Q: The target is a bacterial ABM domain-containing protein: MPENLTVIAHLRAKPGQETALRDALTALVEPTLREPGCIAYDLHVAVDEAGSFHFHEVWRGPDEHAANLQRPHLRAFLAQADDLLDGDIHVNLLRRLAPVT

The starting binder is an antibody Fv: VH: QVQLVQSGAEVKKPGASVKVSCRASGYLLMLALSSWVRQAPGQGLEWMGWIDALEGLTDYSQKLQGRVTMTTDTSTNTVYMELRTLQSDDTAVYYCARMPNRLSPGAIGFRRSVWGQGTTVTVSS VL: DVVMTQSPLSLPVTLGQPASISCRSSQSLLDDKGINFLNWFQQGPGQSPRRLIYKASNRSSGVPDRFSGSGSGTDFTLKISRVEAEDVGVYYCMQNFESRPTFGGGTKVEIK

Computed backbone of the complex, before any changes:
């Protein structure tokens, strides 16, 4: 049986790009939630760092997550990412072991 | 922590093929350009090719064109390099690496170099 | 393909003294925005390569400030201001200006 894929992504803004990154990431949320196989796509900001953002994503499977990376809205973001991001996009692909009640 | 972990050492006879795997963790292969580089004993680094999984593009060194194939499996975040028709001078350590490319429009400009631990391939009769 | 030529091929050095490695490319690595696509790698004995310098003069994260890169166009230099024991290994330049990157032949740094 295929299992859902959990994805945790961390993105950090360059100094002075915190608001621009926040706006660019927020713009991804609604279109991504409409994609086939997107179960959750939650954007967070760190409580102690205004330019530090996390996505908590749940996808029906790896293929749906891979398709997300090729969507026009994602590709447009990735094309500008070097101007906005301080360093790498850190990504963990996870299999949930226990449900949250 | 980002890392690349490669499959284990291989011993092959001339004429055989080898397929080396390289699994990424801490980042997505689709967000980066993956290269393979080899190093014969006592020799320098030789670039073999790159794969851009986001754009579905590959390019190979002219020397290896026709003998090498690079593929990805995005479901396991793994890149593969297959070298066919092995000869004794293909004996080398084979590395996978995340290396930026000025000309790849789909890759994010990662500033950190990430290299796998290397895979020793020995080709002997 | 772009040919990368390093000199010297072997560089014996005394601990605490400076070292300098030269790299020349067969074509300019400078783009229209003033960026040089030249990298320096270090490979210690039995280890995978690691990048020291990108864009000719930028140190990668975690690289000590005794390493510096300079040059533009076709001529580039890596300098180590004071050589330490852990600096032993082979150093490579690499161009990523063209879609097919190429490495220099390497410079082996050894302690006298």
């Amino acid at each position: 049986m295929p299992e859902n894929l959990t994805v945790i992504a961390h993105l950090r803004a360059k100094p002075g790009q915190e608001t621009a990154l926040r706006d660019a990431l927020t713009a991804l949320v609604e279109p991504t939630l409409r994609e086939p196989g997107c179960i959750a796509y939650d954007l967070h900001v760190a409580v102690d760092e205004a330019g530090s953002f996390h996505f908590h994503e749940v996808w029906r499977g790896p293929d749906e997550h891979a398709a997300n990376l090729q969507r026009p809205h994602l590709r447009a973001f990735l094309a500008q990412a070097d101007d906005l991001l301080d360093g790498d996009i850190h990504v963990n692909l996870l299999r949930r072991l226990a449900p949250v009640t | 922590q980002v890392q690349l972990v490669q499959s284990g050492a291989e011993v092959k006879k001339p004429g055989a093929s080898v397929k080396v795997s390289c699994r990424a963790s801490g980042y997505l292969l689709m967000l980066a350009l993956s290269s393979w580089v080899r190093q014969a004993p006592g020799q320098g680094l030789e670039w073999m090719g790159w794969i851009d999984a986001l754009e579905g593009l590959t390019d190979y060194s002219q020397k290896l064109q026709g003998r090498v194939t690079m593929t990805t499996d995005t479901s396991t975040n793994t890149v593969y390099m297959e070298l066919r028709t092995l000869q004794s001078d293909d004996t080398a350590v084979y590395y996978c690496a995340r290396m930026p490319n000025r000309l790849s429009p789909g890759a994010i400009g990662f500033r950190r170099s990430v290299w796998g631990q290397g895979t020793t391939v020995t080709v002997s009769s | 393909d772009v040919v990368m030529t390093q000199s010297p091929l072997s560089l014996p050095v005394t601990l605490g003294q400076p070292a300098s490695i030269s790299c020349r490319s067969s074509q300019s690595l400078l783009d229209d925005k003033g960026i040089n696509f030249l990298n320096w790698f270090q490979q210690g004995p039995g280890q995978s390569p690691r990048r020291l310098i990108y864009k000719a003069s930028n140190r990668s994260s975690g690289v000590p400030d005794r390493f510096s890169g300079s040059g533009s166009g076709t001529d580039f230099t890596l300098k180590i201001s004071r050589v330490e024991a852990e600096d032993v290994g082979v150093y490579y330049c690499m161009q990523n200006f063209e879609s097919r990157p190429t490495f220099g032949g390497g410079t082996k740094v050894e302690i006298k």

How does it sit?

A: All structures and outcomes here come from computation, not from experiment. Numbering runs sequentially along each chain.

VH makes the contacts. In CDR-H1, Gly26 and Tyr27 hydrogen-bond backbone to backbone with target Val91, on a strand. VH Leu28 nestles against target His65, Leu69, Val91 and Leu93, VH Met30 against Ala66, Leu69 and Gln70, and VH Leu31 against Leu78 and Ile89.

In CDR-H2, Leu54 meets target Leu69 and Gln70, and Glu55 forms a salt bridge with target Arg75. In CDR-H3, Arg98 pairs with target Asp88, and Ile108 touches target Ile89. Framework Ser75 and Asn77 rest on target Pro62 and Leu93, respectively.

Q: What does VH G26L+L28F+R98Y do?

A: It ranks far worse than the start, with no reliable pose. Phenylalanine may crowd the site VH Leu28 occupies between helix and strand, and tyrosine lacks the charge to pair with target Asp88, but the effects cannot be separated.

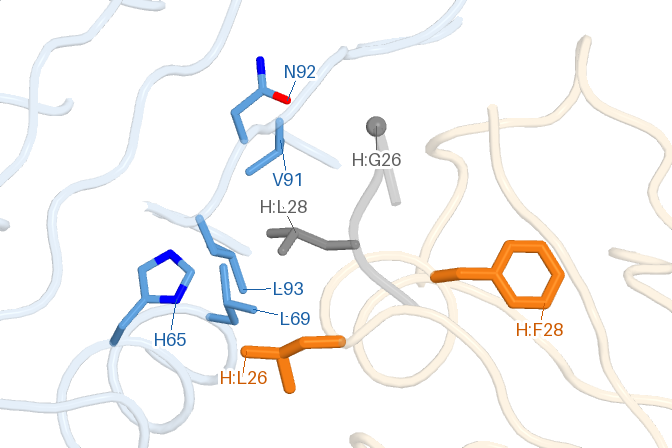
VH L28F and G26L near target His65, Leu69, Val91 and Leu93, with old side chains gray, new ones orange and target residues blue. Dashes in these pictures mark polar contacts in a single prediction; the description keeps to bonds found in a majority of the models.

Q: And VH Y27N+I108T?

A: This variant scores far below the start and cannot be placed confidently. Both side chains become smaller and more polar. Threonine offers target Ile89 less nonpolar surface, while asparagine might reshape the backbone that bonds to target Val91.

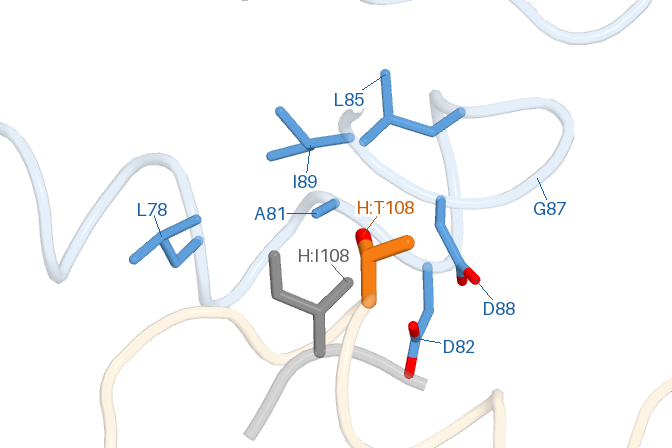
VH I108T near target Leu78, Ala81, Asp88 and Ile89.

Q: What about VH L29I+A107H?

A: The modelled interaction gets stronger, and this becomes the incumbent, the design that further variants build on. Neither position touches the target steadily before or after, so contacts do not explain the gain.

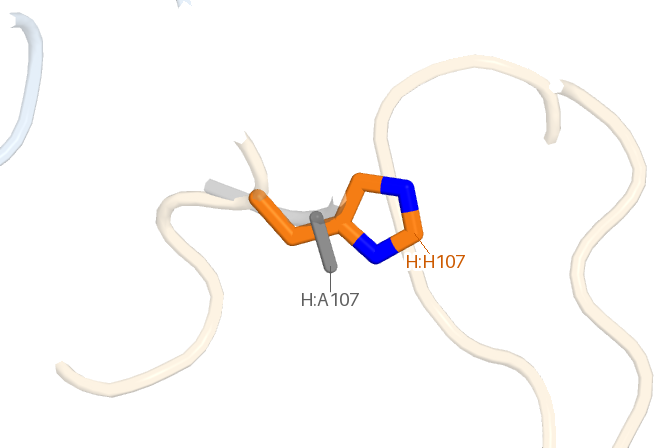
VH A107H, with no target residue close enough to draw.

Q: How does VH R102G+I108P fare?

A: It ranks worse than the incumbent. VH position 102 has no steady contact either way, but Pro108 gives up isoleucine's contact with target Ile89, and VH Ser75 leaves target Pro62. Lost packing or an altered CDR-H3 shape could be responsible.

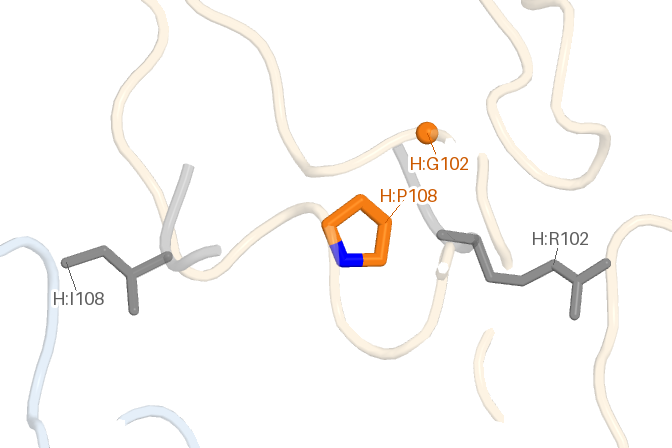
VH I108P and R102G, with the old binder overlaid on the new pose and no target residue in range.

Q: What happens with VH L31N+E55D+R98Y?

A: The set is predicted to be highly deleterious, leaving no dependable pose. It puts a polar group where leucine met target Leu78, shortens the acid reaching for target Arg75, and removes the charge facing target Asp88. Any of these could matter.

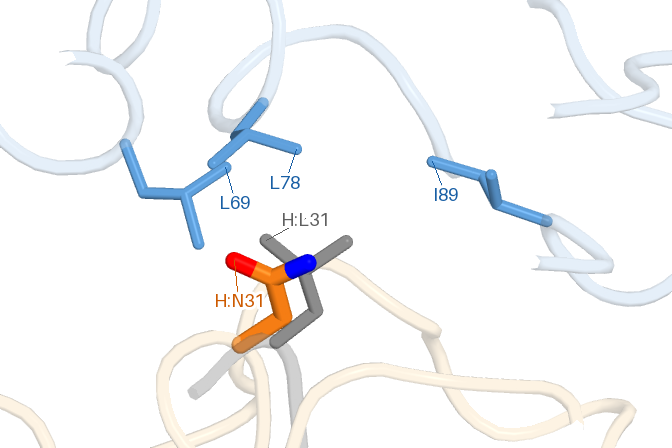
VH L31N, overlaid on the incumbent's pose, near target Leu69, Leu78 and Ile89.

Q: And VH R98K+R111F?

A: The pair is predicted to be neutral, so the incumbent stays. VH Lys98 keeps the salt bridge to target Asp88, suggesting that either positive side chain can serve. In the incumbent, VH Arg111 pairs with target Asp82 and hydrogen-bonds to the backbone of Ala81, Asp82, Leu85 and Gly87. Phenylalanine only grazes Asp82, so that network seems to matter less than its appearance suggests.

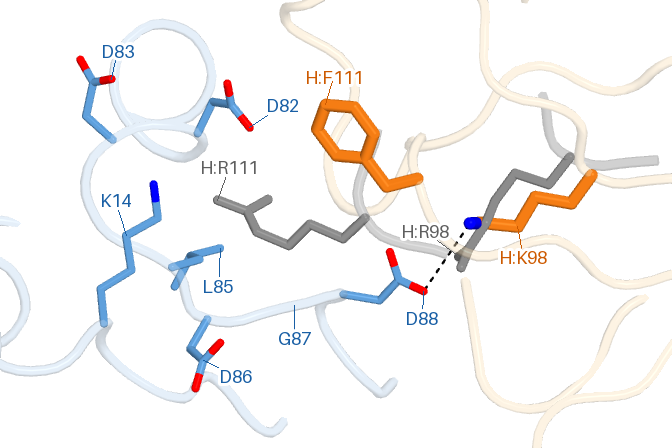
VH R111F and R98K near target Asp82, Leu85, Gly87 and Asp88.

Q: What comes of VH G26Y+L54V+G106I?

A: The modelled interaction gets weaker. VH Tyr26 keeps the backbone bond to target Val91 and adds contact with His90, and VH Met30 gains target Ala66. However, VH Val54 trades leucine's packing against target Leu69 and Gln70, and the hydrogen bond to Gln70, for contact with Arg75. VH Ile106 loses glycine's faint touch on target Leu78 and Ala79, and VH Ser75 leaves target Pro62. The losses may outweigh the gains.

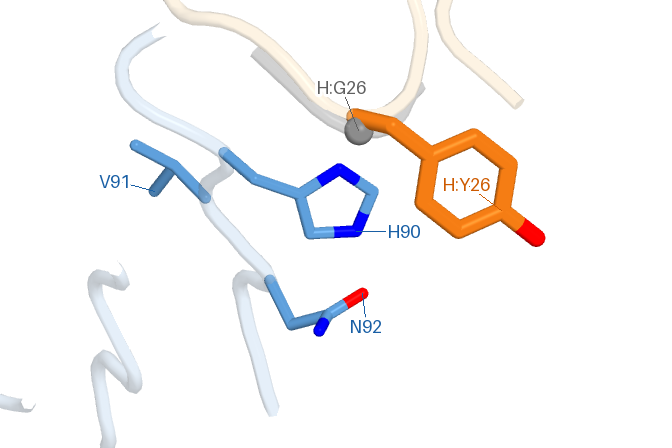
VH G26Y near target His90, Val91 and Asn92.

Q: How about VH G106Y+R111E?

A: It ranks about level with the incumbent, which stays. VH Tyr106 lies against target Leu78, while VH Glu111 replaces arginine's network with a like charge near target Asp82. A gain may offset a loss, or both may be minor.

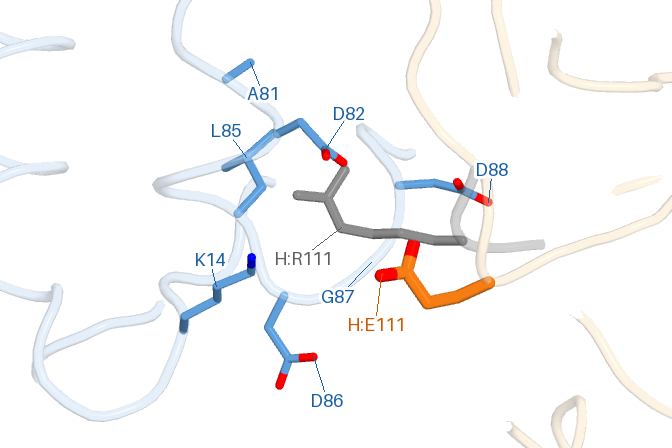
VH R111E near target Ala81, Asp82, Leu85 and Gly87.

Q: What of VH G109E with VL F37Y+P101F?

A: This combination is predicted to be beneficial and becomes the incumbent. Unlike glycine, VH Glu109 engages target Asp82, through a backbone hydrogen bond. VH Arg111 gains contact with target Asp86, and both it and VH Arg112 form backbone hydrogen bonds to target Asp88. Neither VL position touches the target steadily before or after. CDR-H3 may sit better along this acidic loop, though no single replacement can be credited.

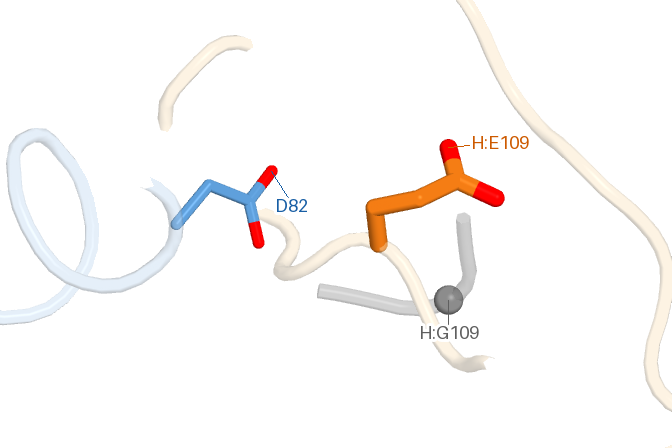
VH G109E beside target Asp82.

Q: And VH P105K+F110N+R111E?

A: It scores below the new incumbent. VH position 105 stays out of steady contact, and Asn110 only brushes target Asp88, where phenylalanine rested. VH Glu111 loses arginine's salt bridge to target Asp86 and its contacts with Gly87 and Asp88. VH Glu109 gains packing against target Asp82, but VH Asn77 leaves target Leu93. Loosening neighboring contacts together may account for the decline.

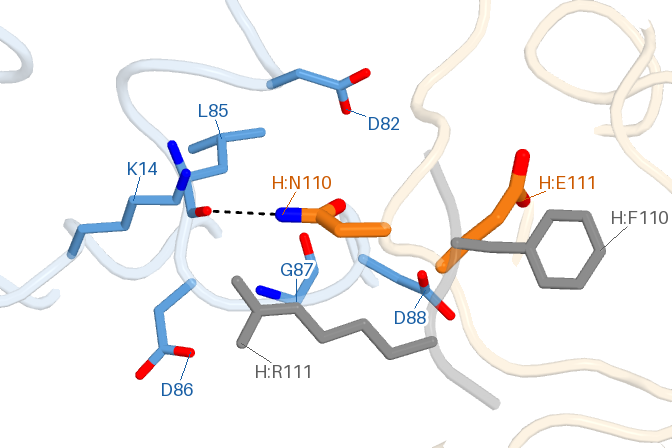
VH R111E and F110N near target Lys14, Asp86, Gly87 and Asp88.

Q: What does VH I108Y+R111H do?

A: It is predicted to be harmless but no improvement, and is not kept. VH Ile108 now touches target Ala81, whereas tyrosine spreads across Leu78, Ala81, Leu85, Asp88 and Ile89, hydrogen-bonding to Asp88 and the Ile89 backbone. VH His111 retains the backbone bond to target Asp88 but loses the Asp86 salt bridge. VH Leu54 gains packing against target Gln70, while VH Leu31 loses target Leu78. A broader footprint need not rank better.

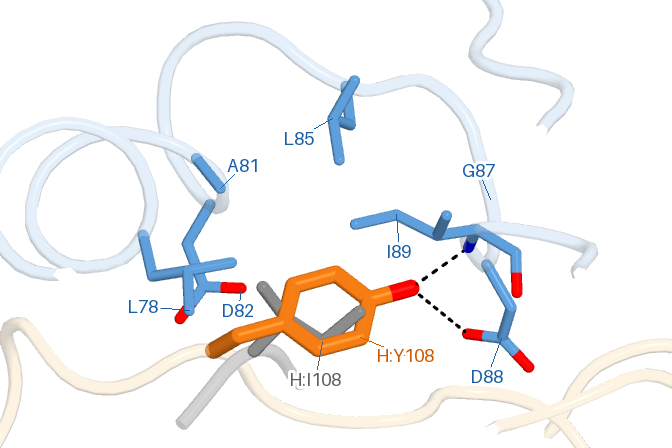
VH I108Y near target Leu78, Ala81, Leu85, Asp88 and Ile89.

Q: How does VH G26I+Y27I compare?

A: It ranks far worse, and its placement is uncertain. Both original residues bond to target Val91 through their backbones, but side chains influence backbone shape, and adjacent beta-branched residues may disturb that pairing.

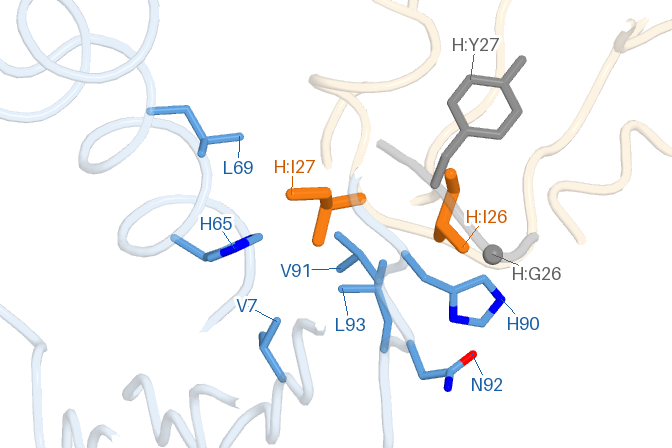
VH G26I and Y27I, overlaid on the incumbent's pose, near target His90, Val91 and Asn92.

Q: And VH G106Y+F110N?

A: The modelled interaction is essentially unchanged, so the incumbent stays. VH Tyr106 reaches target Arg75 and Leu78, and VH Leu54 gains packing against target Gln70. VH Asn110 loses target Asp88, VH Arg111 loses packing against target Asp86 and Gly87, and VH Asn77 leaves target Leu93. Gains and losses may cancel.

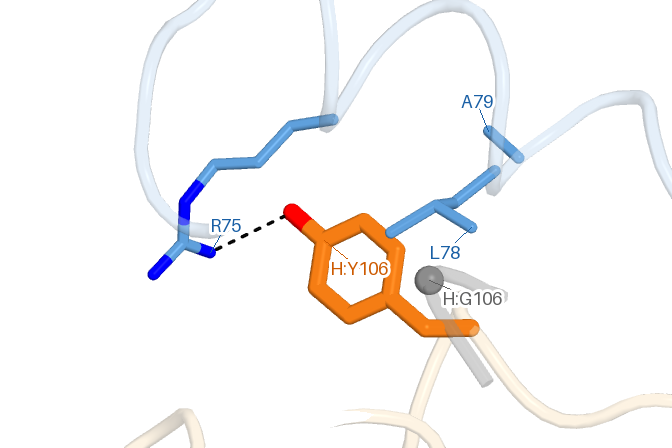
VH G106Y near target Arg75, Leu78 and Ala79.

Q: What about VH L28S+L54F+E55L?

A: These are predicted to be very harmful together, and no trustworthy pose emerges. Serine is too small and polar to mimic VH Leu28 against target Leu69 and Val91. Phenylalanine adds bulk beside target Gln70, and leucine cannot form a salt bridge with target Arg75. Their separate costs are unknown.

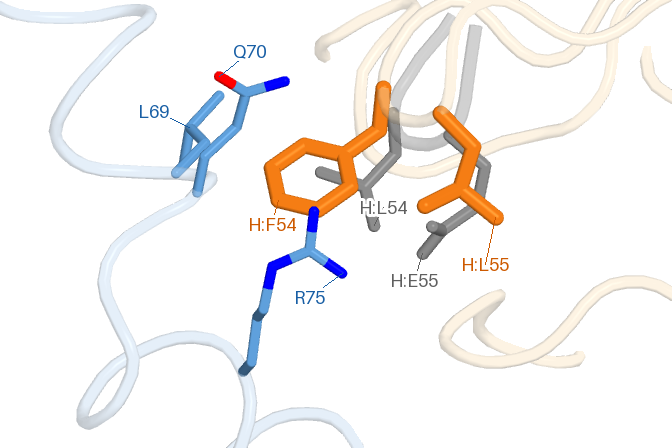
VH L54F and E55L, overlaid on the incumbent's pose, near target Leu69, Gln70 and Arg75.

Q: How does VH G26E+Y27N fare?

A: It scores far below the incumbent, without a credible pose. The segment pairing with target Val91 again seems sensitive. Every variant replacing VH Tyr27 ranks far worse, although none replaces it alone.

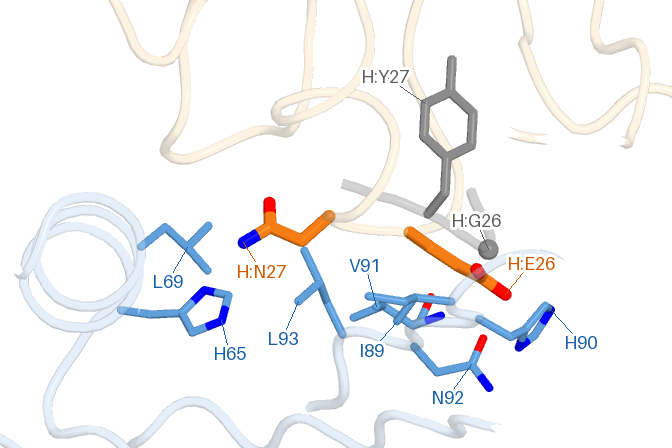
VH Y27N and G26E, overlaid on the incumbent's pose, near target His90, Val91 and Asn92.

Q: And VH L28I+L103P?

A: The pair is predicted to be helpful and is carried forward. VH Ile28 keeps target His65, Leu69 and Val91 but releases Leu93. VH position 103 has no steady contact before or after, and VH Arg111 loses packing against target Asp86. Contacts do not explain the gain, though proline might steady CDR-H3.

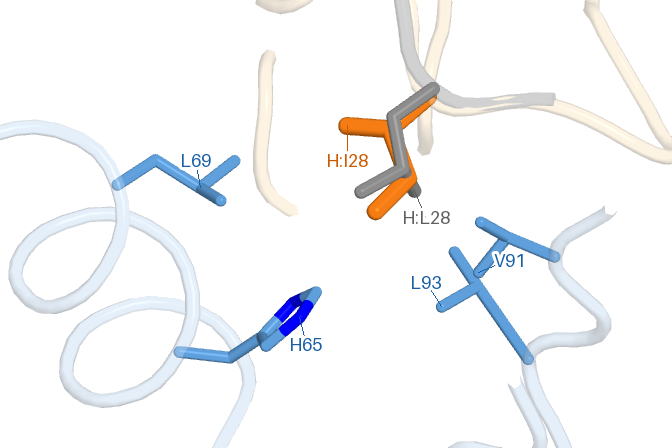
VH L28I near target His65, Leu69, Val91 and Leu93.

Q: Which design is best overall?

A: That last variant, which ranks far better than the start and has a confidently predicted interface. It carries VH L28I+L29I+L103P+A107H+G109E and VL F37Y+P101F.

Its sequence is: VH: QVQLVQSGAEVKKPGASVKVSCRASGYIIMLALSSWVRQAPGQGLEWMGWIDALEGLTDYSQKLQGRVTMTTDTSTNTVYMELRTLQSDDTAVYYCARMPNRPSPGHIEFRRSVWGQGTTVTVSS VL: DVVMTQSPLSLPVTLGQPASISCRSSQSLLDDKGINYLNWFQQGPGQSPRRLIYKASNRSSGVPDRFSGSGSGTDFTLKISRVEAEDVGVYYCMQNFESRFTFGGGTKVEIK

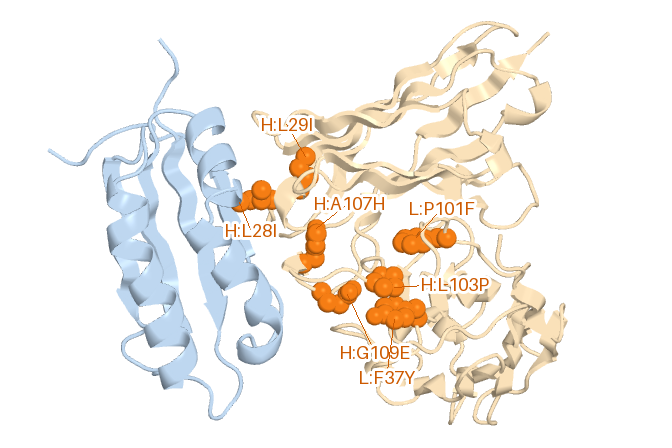
The final complex, with the target pale blue, the binder pale orange and side chains differing from the start as orange spheres.

Q: What does this target want from a binder?

A: The predictions favor keeping VH Gly26 and Tyr27 paired with target Val91, with a medium aliphatic side chain at VH 28 against target His65, Leu69 and Val91. VH Met30, Leu31 and Ile108 supply further nonpolar contact around target Leu69, Leu78 and Ile89, and VH Leu54 is best left beside target Gln70.

They also favor glutamate at VH 55 for target Arg75, arginine or lysine at VH 98 for target Asp88, and backbone hydrogen bonds from CDR-H3 to target Asp82 and Asp88. VH 111 is more forgiving.

They disfavor combinations that rework VH 26 and 27, make the nonpolar positions small and polar, or remove the charge at VH 55 or 98. Because replacements always come in groups, these preferences remain inferences.